# Fitting a minibinder to a Serratia fimbrial protein

An exposed β-strand edge poses two chemical problems at once: its backbone needs hydrogen-bond partners, and the nonpolar side chains beside it need shelter from water. The site on this Serratia fimbrial protein presented two such edges, with charged residues nearby.

Target sequence: MSKKKFMIRVFILLWINGWSIFPVWSNANIFFKVTVLSSPSCIINGNYPIVINFGKEVMTTRVDGKNYREAVNYSLTCERPSSLSMRMLIQGAVADFDSSALRTSMPSLGVIFFAGGNKWPINTMSGFNYYTPPRIEAVLVKEKDKELHAGEFTAAATLEVFYQ

Starting binder: EEEEYYNMDFAVLAAFGYLYDEDDGGDEEDREEYEERMLKKLREMMEELAEEQAERRREMEEERREREREQ

The two are predicted to dock like this:
């Protein structure tokens, strides 16, 4: 009779231990705290950074403004979307050799952008309709008559959106 | 010009990669693992950039309020 009560208590303790499920959350959440400090009328990319990963297979000799092309994946959600004329801008430091290109950490290496298939200089406005946001592409470009060195490169900018 | 841009919203753009010479043997690090590592490495730079843009947004909003007060 007492053994049945002991078995029930042991069984209950096993049940308590069985629901210790830990959440697995990315450390990327720390980065987004800065973007949550404001209450924007538009949300770009869900308040996550827009990531352009060219990978680890970029050959120094093949950078030519054509070969290393990455889609710039983003989302845009605004409060009053109906038939809005909007503008967007990539704001950043220009490459020393090309004022249309974003500067990278690597000398003689830059990033050019395309919006809707058209070359889109940084620090310039591109108009669009909210319901048809442009496809954005990023392409690596090199200074003419310069050799690129092997190594890691980085670049940062902001994508800004405006109502008209 | 101050009449056109009262509502600026933004996101940080981060670009990165690795340039290699021929026949370096390649690193088979998962693309997603590489991305996570690079974002951690760039975290301070991206946060600083986001703070600068948040300040620009606040300045634009303050100019708007000032213009409305003068009317």
């Amino acid at each position: 009779m007492s053994k049945k009560k002991f078995m029930i208590r042991v069984f209950i303790l096993l049940w308590i231990n069985g629901w210790s499920i830990f959440p697995v959350w990315s450390n990327a959440n720390i980065f987004f705290k800065v973007t949550v400090l404001s209450s924007p009328s538009c949300i770009i990319n869900g308040n996550y950074p827009i990531v352009i990963n060219f990978g680890k297979e970029v050959m120094t000799t093949r950078v030519d403004g054509k070969n290393y092309r990455e889609a710039v994946n983003y989302s845009l959600t605004c409060e009053r979307p109906s038939s809005l004329s909007m503008r967007m801008l990539i704001q950043g430091a220009v490459a020393d050799f090309d004022s249309s290109a974003l500067r990278t950490s690597m000398p003689s290496l830059g990033v050019i952008f395309f919006a809707g298939g058209n070359k889109w200089p940084i620090n310039t406005m591109s108009g669009f309709n909210y319901y048809t946001p442009p496809r954005i592409e990023a392409v690596l470009v090199k200074e003419k008559d310069k050799e690129l060195h092997a190594g890691e490169f980085t670049a940062a900018a902001t994508l800004e959106v405006f109502y008209q | 010009e101050e009449e056109e841009y009262y509502n600026m919203d933004f996101a940080v753009l981060a670009a990165f990669g690795y340039l290699y010479d021929e026949d370096d043997g390649g690193d088979e690090e998962d693309r997603e693992e590489y991305e996570e590592r690079m974002l951690k490495k760039l975290r301070e730079m991206m946060e600083e950039l986001a703070e600068e843009q948040a300040e620009r947004r606040r300045e634009m909003e303050e100019e708007r309020r000032e213009r409305e007060r003068e009317q």

The 71-residue binder laid a strand between target segments around Ile50–Phe54 and Phe153–Val161, with a helix alongside. All structures and binding effects here were model predictions, and experiments might show otherwise. Each mutant was compared with the template, the best design up to that point, and every mutation was in the binder.

## Asp9→Ser, Leu13→Lys and Gly17→Met

Modelling suggested that these mutations greatly loosened binding, and no reliable pose emerged. Leu13 had nestled against target Ile50, Ile52 and Ala157, so lysine plausibly put a charge in a nonpolar pocket. Methionine might also have crowded the strand where Gly17 paired with target Phe153, but the effects could not be separated.

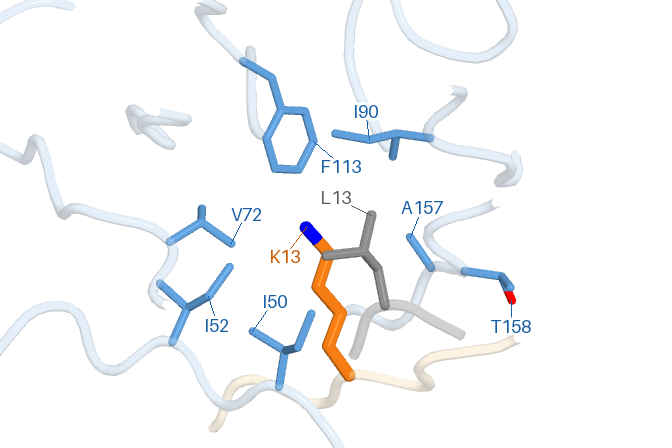
Leu13→Lys near target Ile50, Ile52 and Ala157, with the old side chain gray, the new one orange and target residues blue. Only one of the repeated predictions is pictured each time, with dashes for its possible hydrogen bonds; the description keeps to bonds found in a majority of the models.

## Asp9→Phe, Arg31→Lys and Tyr34→Ile

This mutant's affinity was estimated to be lower than the template's. Phe9 reached target Pro40 and Tyr163 but could not keep aspartate's hydrogen bond to the Cys42 backbone. On the helix, Lys31 lost arginine's bond to target Asn53, and Ile34 lost tyrosine's packing on Lys56. Those losses may have outweighed the new aromatic contacts.

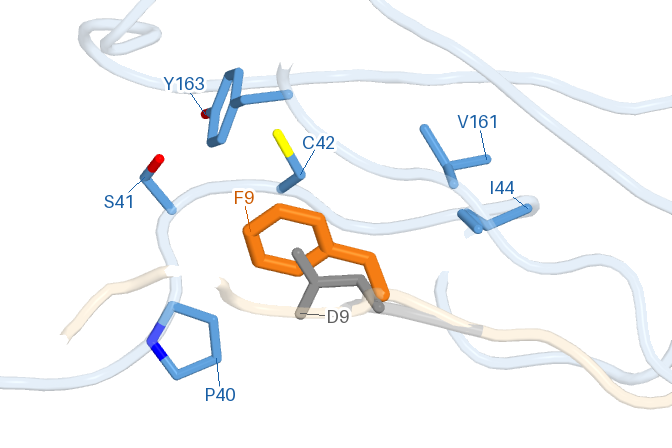
Asp9→Phe among target Pro40, Cys42 and Tyr163.

## Val12→Arg

The predicted verdict on Val12→Arg was weaker binding. Both residues made the same backbone bond to target Ile50, while the bond from binder Asp9 to target Cys42 disappeared. Valine favors β-strands, so replacing it may have unsettled the strand.

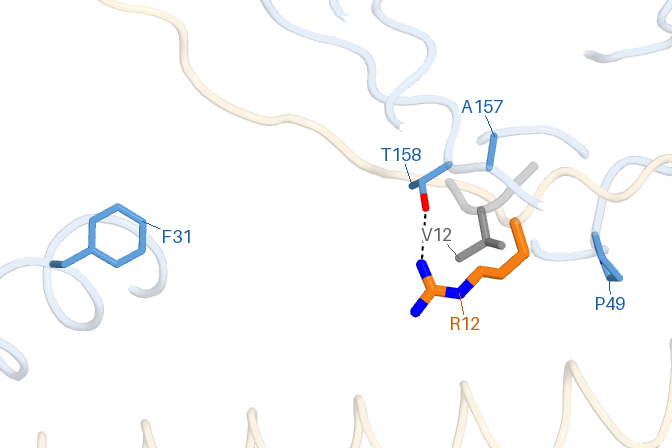
Val12→Arg near target Pro49, Ala157 and Thr158.

## Glu47→Pro

Glu47→Pro was classed as affinity-reducing in the prediction. Neither residue touched the target consistently, yet binder Met45 and Leu49 both came off target Ala156. Proline lacks the amide hydrogen that a helix needs and probably distorted this one.

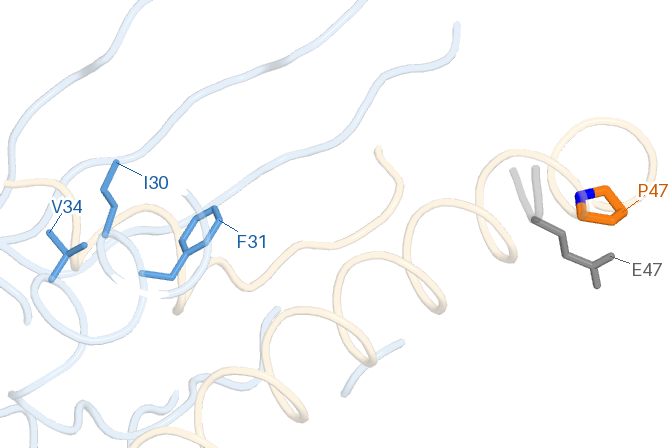
Glu47→Pro with target Ile30, Phe31 and Val34.

## Tyr20→Val

Tyr20→Val was predicted to boost affinity and became the template. Just past the strand's end, valine kept the backbone bonds to target Val58 and Thr60 and the packing on Glu57 and Met59, giving up only the packing on Val58. Binder Leu19 gained target Ala150, so the smaller side chain may have let this end settle.

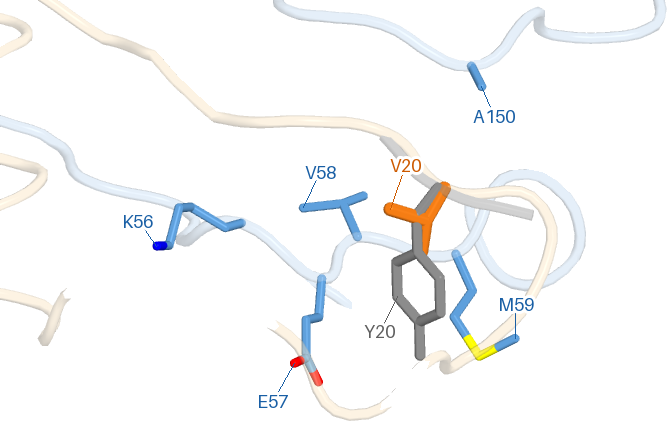
Tyr20→Val beside target Glu57, Val58 and Met59.

## Leu13→Ile

The modelled complex suggested that Leu13→Ile loosened binding sharply. Isoleucine kept target Ile50, Ile52 and Ala157 and exchanged Phe113 for Ile90 and Leu159. Elsewhere, binder Asp9 lost its bond to target Cys42, and Asp27 its salt bridge to target Lys56. The pocket contacts did not explain so large a drop.

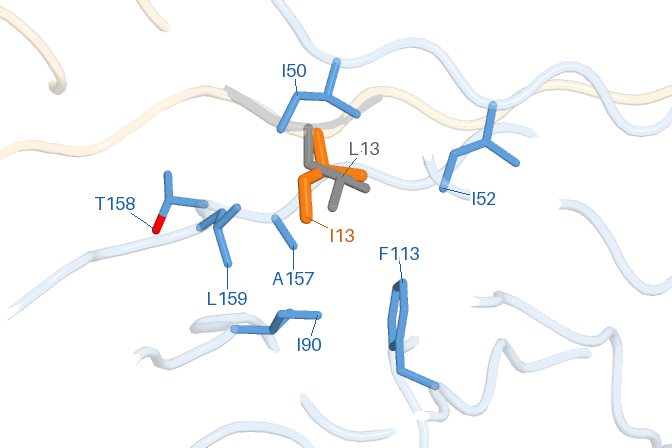
Leu13→Ile among target Ile50, Ile52, Ile90 and Phe113.

## Asp9→Glu

Affinity was estimated to be higher with Asp9→Glu, which was carried forward. The longer side chain gave up the bond to the target's Cys42 backbone but reached Pro40, Ile44 and Tyr163. Binder Tyr5 also gained contacts with target Ser85, Met86 and Arg87. Reach may have helped, although Phe9 had made similar contacts in a mutant predicted to be weaker.

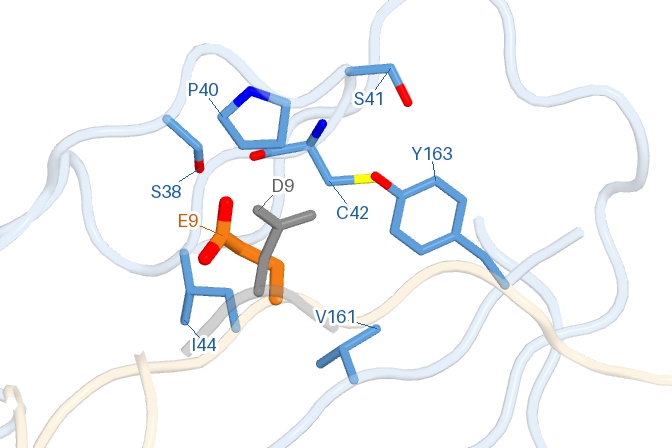
Asp9→Glu among target Pro40, Cys42, Ile44 and Tyr163.

## Ala11→Arg, Arg31→Phe and Leu49→Phe

The computed verdict on this combination was much weaker binding. Ala11 had fitted against target Ile44 and Ile50, whereas arginine left Ile50 and extended toward Asn47. Phe31 lost arginine's polar links to target Asn53 and Glu70, and Phe49 shifted from target Ala156 and Ala157 to Thr158. Any of these could have contributed.

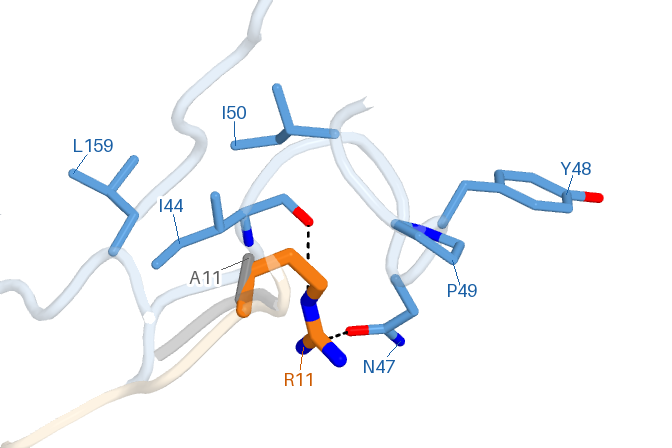
Ala11→Arg near target Ile44, Asn47 and Ile50.

## Asp23→Phe, Arg37→Gln and Glu47→Ser

The prediction classed this mutant as strongly affinity-reducing. Phe23 removed a like-charge approach to target Glu57 but found no stable partner. Position 37 still only grazed target Glu152, and position 47 stayed out of contact. Distant binder Tyr5 lost its hold on target Ser85–Arg87, but the mutated sites offered no clear explanation.

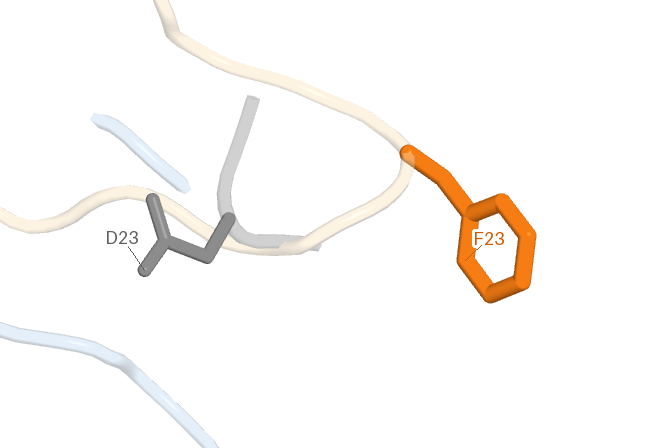
Asp23→Phe, with the old binder laid onto the new pose and no target residue close enough to draw.

## Leu19→Pro

Leu19→Pro was predicted to compromise affinity. Leucine had filled a largely nonpolar patch at the strand's end. Proline kept target Val58 and Phe153 but no longer reached Thr60, Met106, Leu148 or Ala150, and binder Tyr18 lost its backbone bond to target Val58. Poorer filling and pairing may both have mattered in this template.

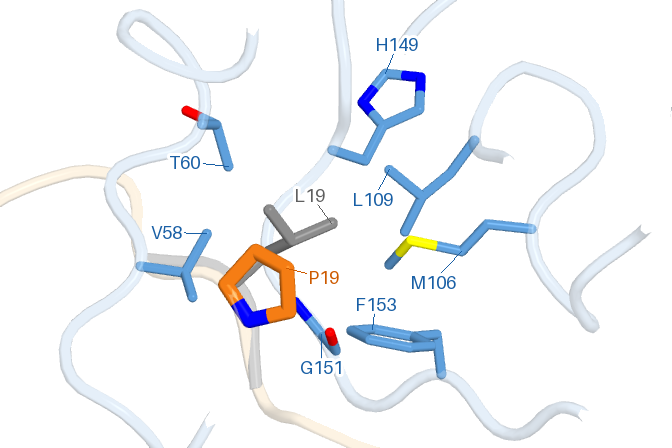
Leu19→Pro near target Val58, Thr60, Met106 and Phe153.

## Phe16→Val, Gly17→Val and Leu19→Asn

Modelling suggested that these mutations loosened binding severely, leaving no trustworthy pose. Phe16 had covered target Val51, Asn53 and Thr154, and asparagine was a polar substitute for Leu19 in its nonpolar patch. Both mutants that replaced Gly17 had now lost their pose, hinting at little room there, though neither tested it alone.

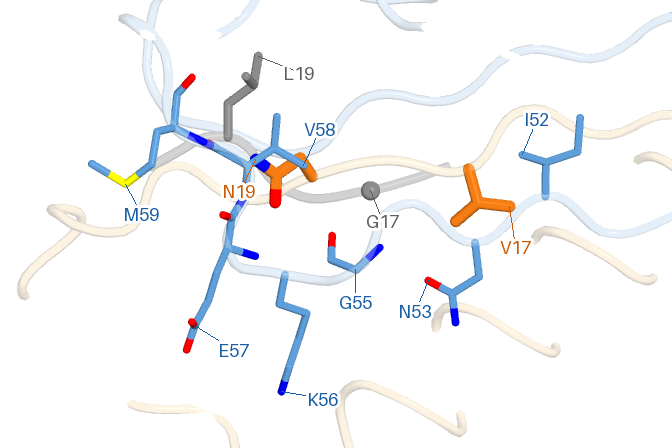
Leu19→Asn and Gly17→Val, laid onto the earlier design's pose near target Ile52, Gly55 and Val58.

## Glu4→Lys, Leu13→Ile and Gln53→Ala

This mutant's estimated affinity exceeded the template's, and all three mutations were kept. Where Glu4 had only brushed target Gln164, Lys4 bonded to it through the backbone. Ile13 left target Phe113 and added Ile90, Ala157, Thr158 and Leu159, while Ala53 gave up glutamine's bond to target Gln91. Leu13→Ile alone had fared badly in an earlier template, so its effect apparently depended on context, and no single mutation could take the credit.

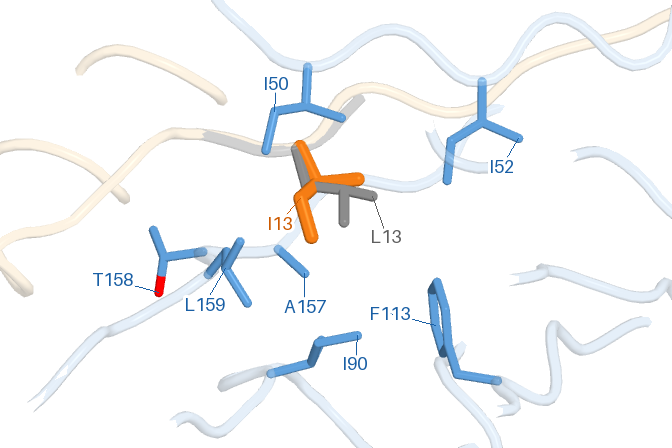
Leu13→Ile among target Ile50, Ile52, Ile90 and Leu159.

## Phe16→Val, Tyr18→Arg and Tyr34→Phe

The predicted verdict here was steady binding, and the template stayed. Val16 lost packing on target Val51 and Thr154. Arg18 bonded to the target's Lys56 backbone, at the price of nearing its positive charge, and Phe34 traded target Asn53 for Glu152. Backbone pairing at positions 16 and 18 survived, which may explain the tolerance.

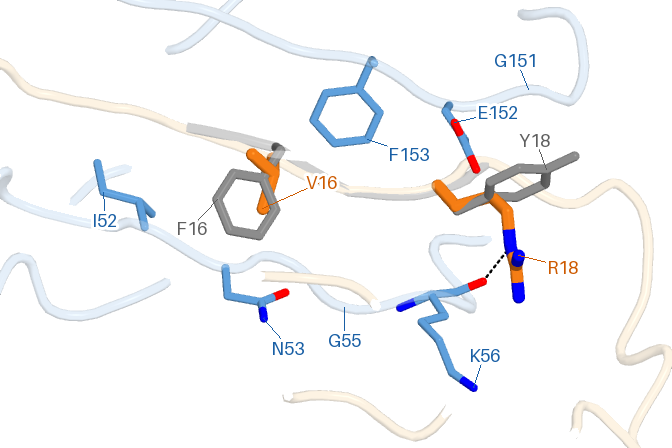
Tyr18→Arg and Phe16→Val near target Asn53, Lys56 and Glu152.

## Phe10→Leu, Ile13→Val and Glu22→Asp

This trio was classed as strongly affinity-reducing by the prediction. Leu10 still packed on target Glu160, and Asp22 lost only a marginal contact with target Met59. Val13, one carbon shorter than isoleucine, no longer reached target Ile90. An underfilled pocket was a plausible cause, but was not isolated.

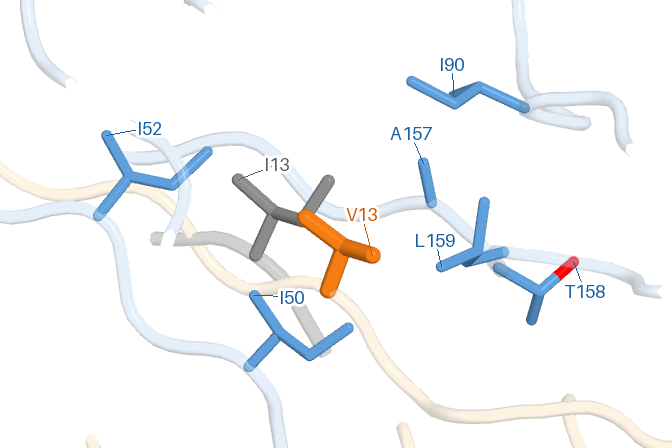
Ile13→Val among target Ile50, Ile52 and Ile90.

## Asn7→Phe

Asn7→Phe was predicted to spare affinity and was not adopted. The ring kept asparagine's backbone bond and packing with target Tyr163 and added Ser39, Pro40 and Gln164, while binder Lys4 lost its bond to Gln164. Extra contact at the start of the strand seemed to be worth little.

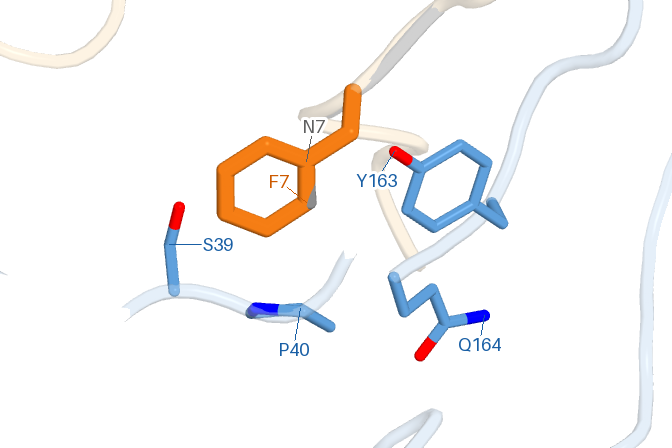
Asn7→Phe beside target Ser39, Pro40, Tyr163 and Gln164.

## Tyr5→Val

The modelled complex suggested that Tyr5→Val left binding about the same, so the template stood. Tyrosine had bonded to target Ser85 and packed on Met86, Arg87 and Phe162–Gln164, whereas valine only skimmed Tyr163 and Gln164. Binder Tyr6 gained packing on target Phe162 and Tyr163, perhaps compensating.

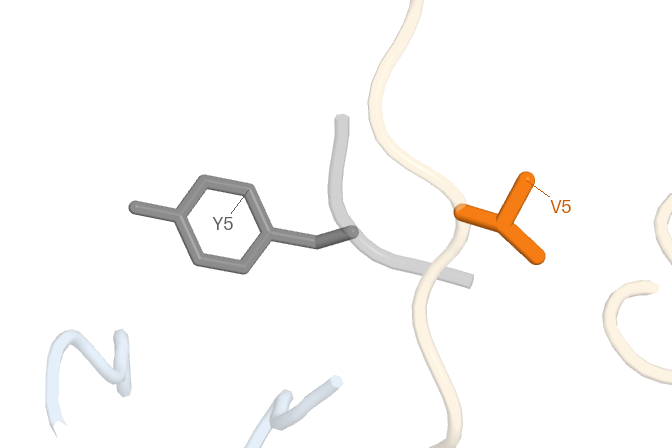
Tyr5→Val, with the old binder laid onto the new pose and no target residue close enough to draw.

## Leu19→Pro

On this later template, the estimated affinity with Leu19→Pro was close to unchanged, and leucine stayed. Proline again kept only target Val58 and Phe153 as packing partners, but this time binder Tyr18 retained its backbone bond to Val58. The earlier penalty may therefore have owed more to disturbed pairing than to lost packing.

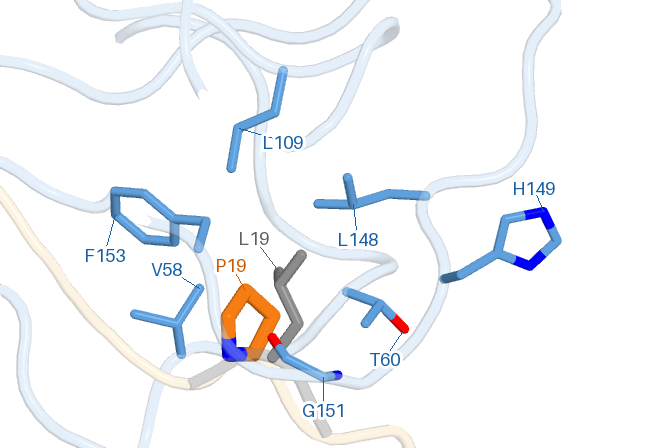
Leu19→Pro near target Val58, Thr60, Leu148 and Phe153.

## Ala15→Val

The computed verdict on Ala15→Val was steady binding, and it was not carried forward. Valine kept alanine's contact with target Ile52 and added packing on Phe54 and Ala155, while binder Phe16 slipped off target Thr154. The position apparently had room for a little more bulk without rewarding it.

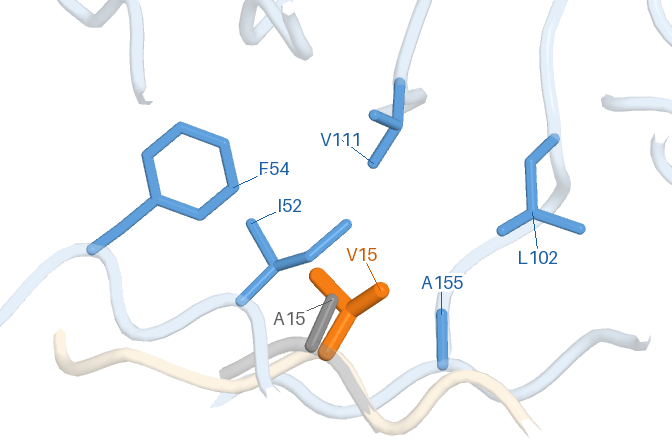
Ala15→Val among target Ile52, Phe54 and Ala155.

## Asn7→Tyr

Asn7→Tyr was classed as affinity-neutral in the prediction, leaving the template in place. Like phenylalanine, tyrosine kept target Tyr163 and added Ser39, Pro40 and Gln164, with no new hydrogen bond from its hydroxyl. Binder Glu3 and Lys4 lost their bonds to the target, possibly offsetting the packing.

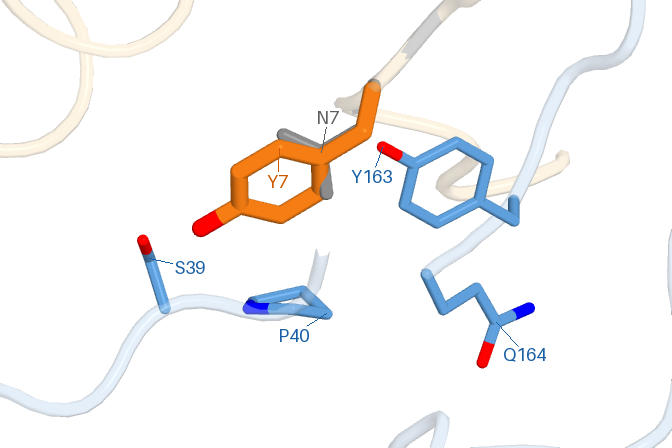
Asn7→Tyr beside target Ser39, Pro40, Tyr163 and Gln164.

## The resulting design

The best design carried Glu4→Lys, Asp9→Glu, Leu13→Ile, Tyr20→Val and Gln53→Ala. It was predicted to bind far better than the starting binder, with a confidently modelled interface.

Final binder: EEEKYYNMEFAVIAAFGYLVDEDDGGDEEDREEYEERMLKKLREMMEELAEEAAERRREMEEERREREREQ

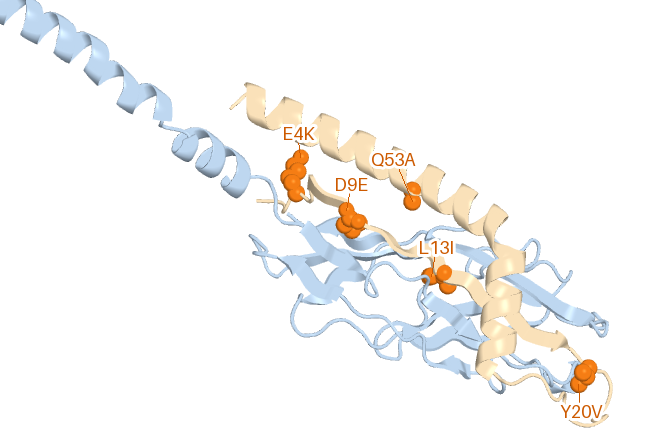
The final complex, with the target pale blue, the binder pale orange and side chains that differ from the start as orange spheres.

## What this target wanted from a binder

The predictions favored an unbroken run of backbone pairing from binder position 6 to 20, engaging both target edges. Along it, they favored a small residue at 11 against target Ile44 and Ile50, valine over arginine at 12, alanine or valine at 15, and glycine at 17. Position 13 suited leucine or isoleucine against target Ile50 and Ile52, depending on the surrounding sequence. Leucine was the safest choice at 19, beside target Val58 and Phe153.

The gains traceable to single mutations came from glutamate at 9 and valine at 20. Positions 5, 7, 16 and 18 tolerated change, and added aromatic contact at 7 brought no predicted benefit. The helix supplied Arg31 beside target Asn53 and nonpolar Met45 and Leu49 over target Ala156.

The predictions disfavored proline within that helix. Less certainly, because these mutations came in groups, they also argued against charge at 11 or 13, a shorter side chain at 13, any side chain at 17, a polar one at 19, and replacing Arg31.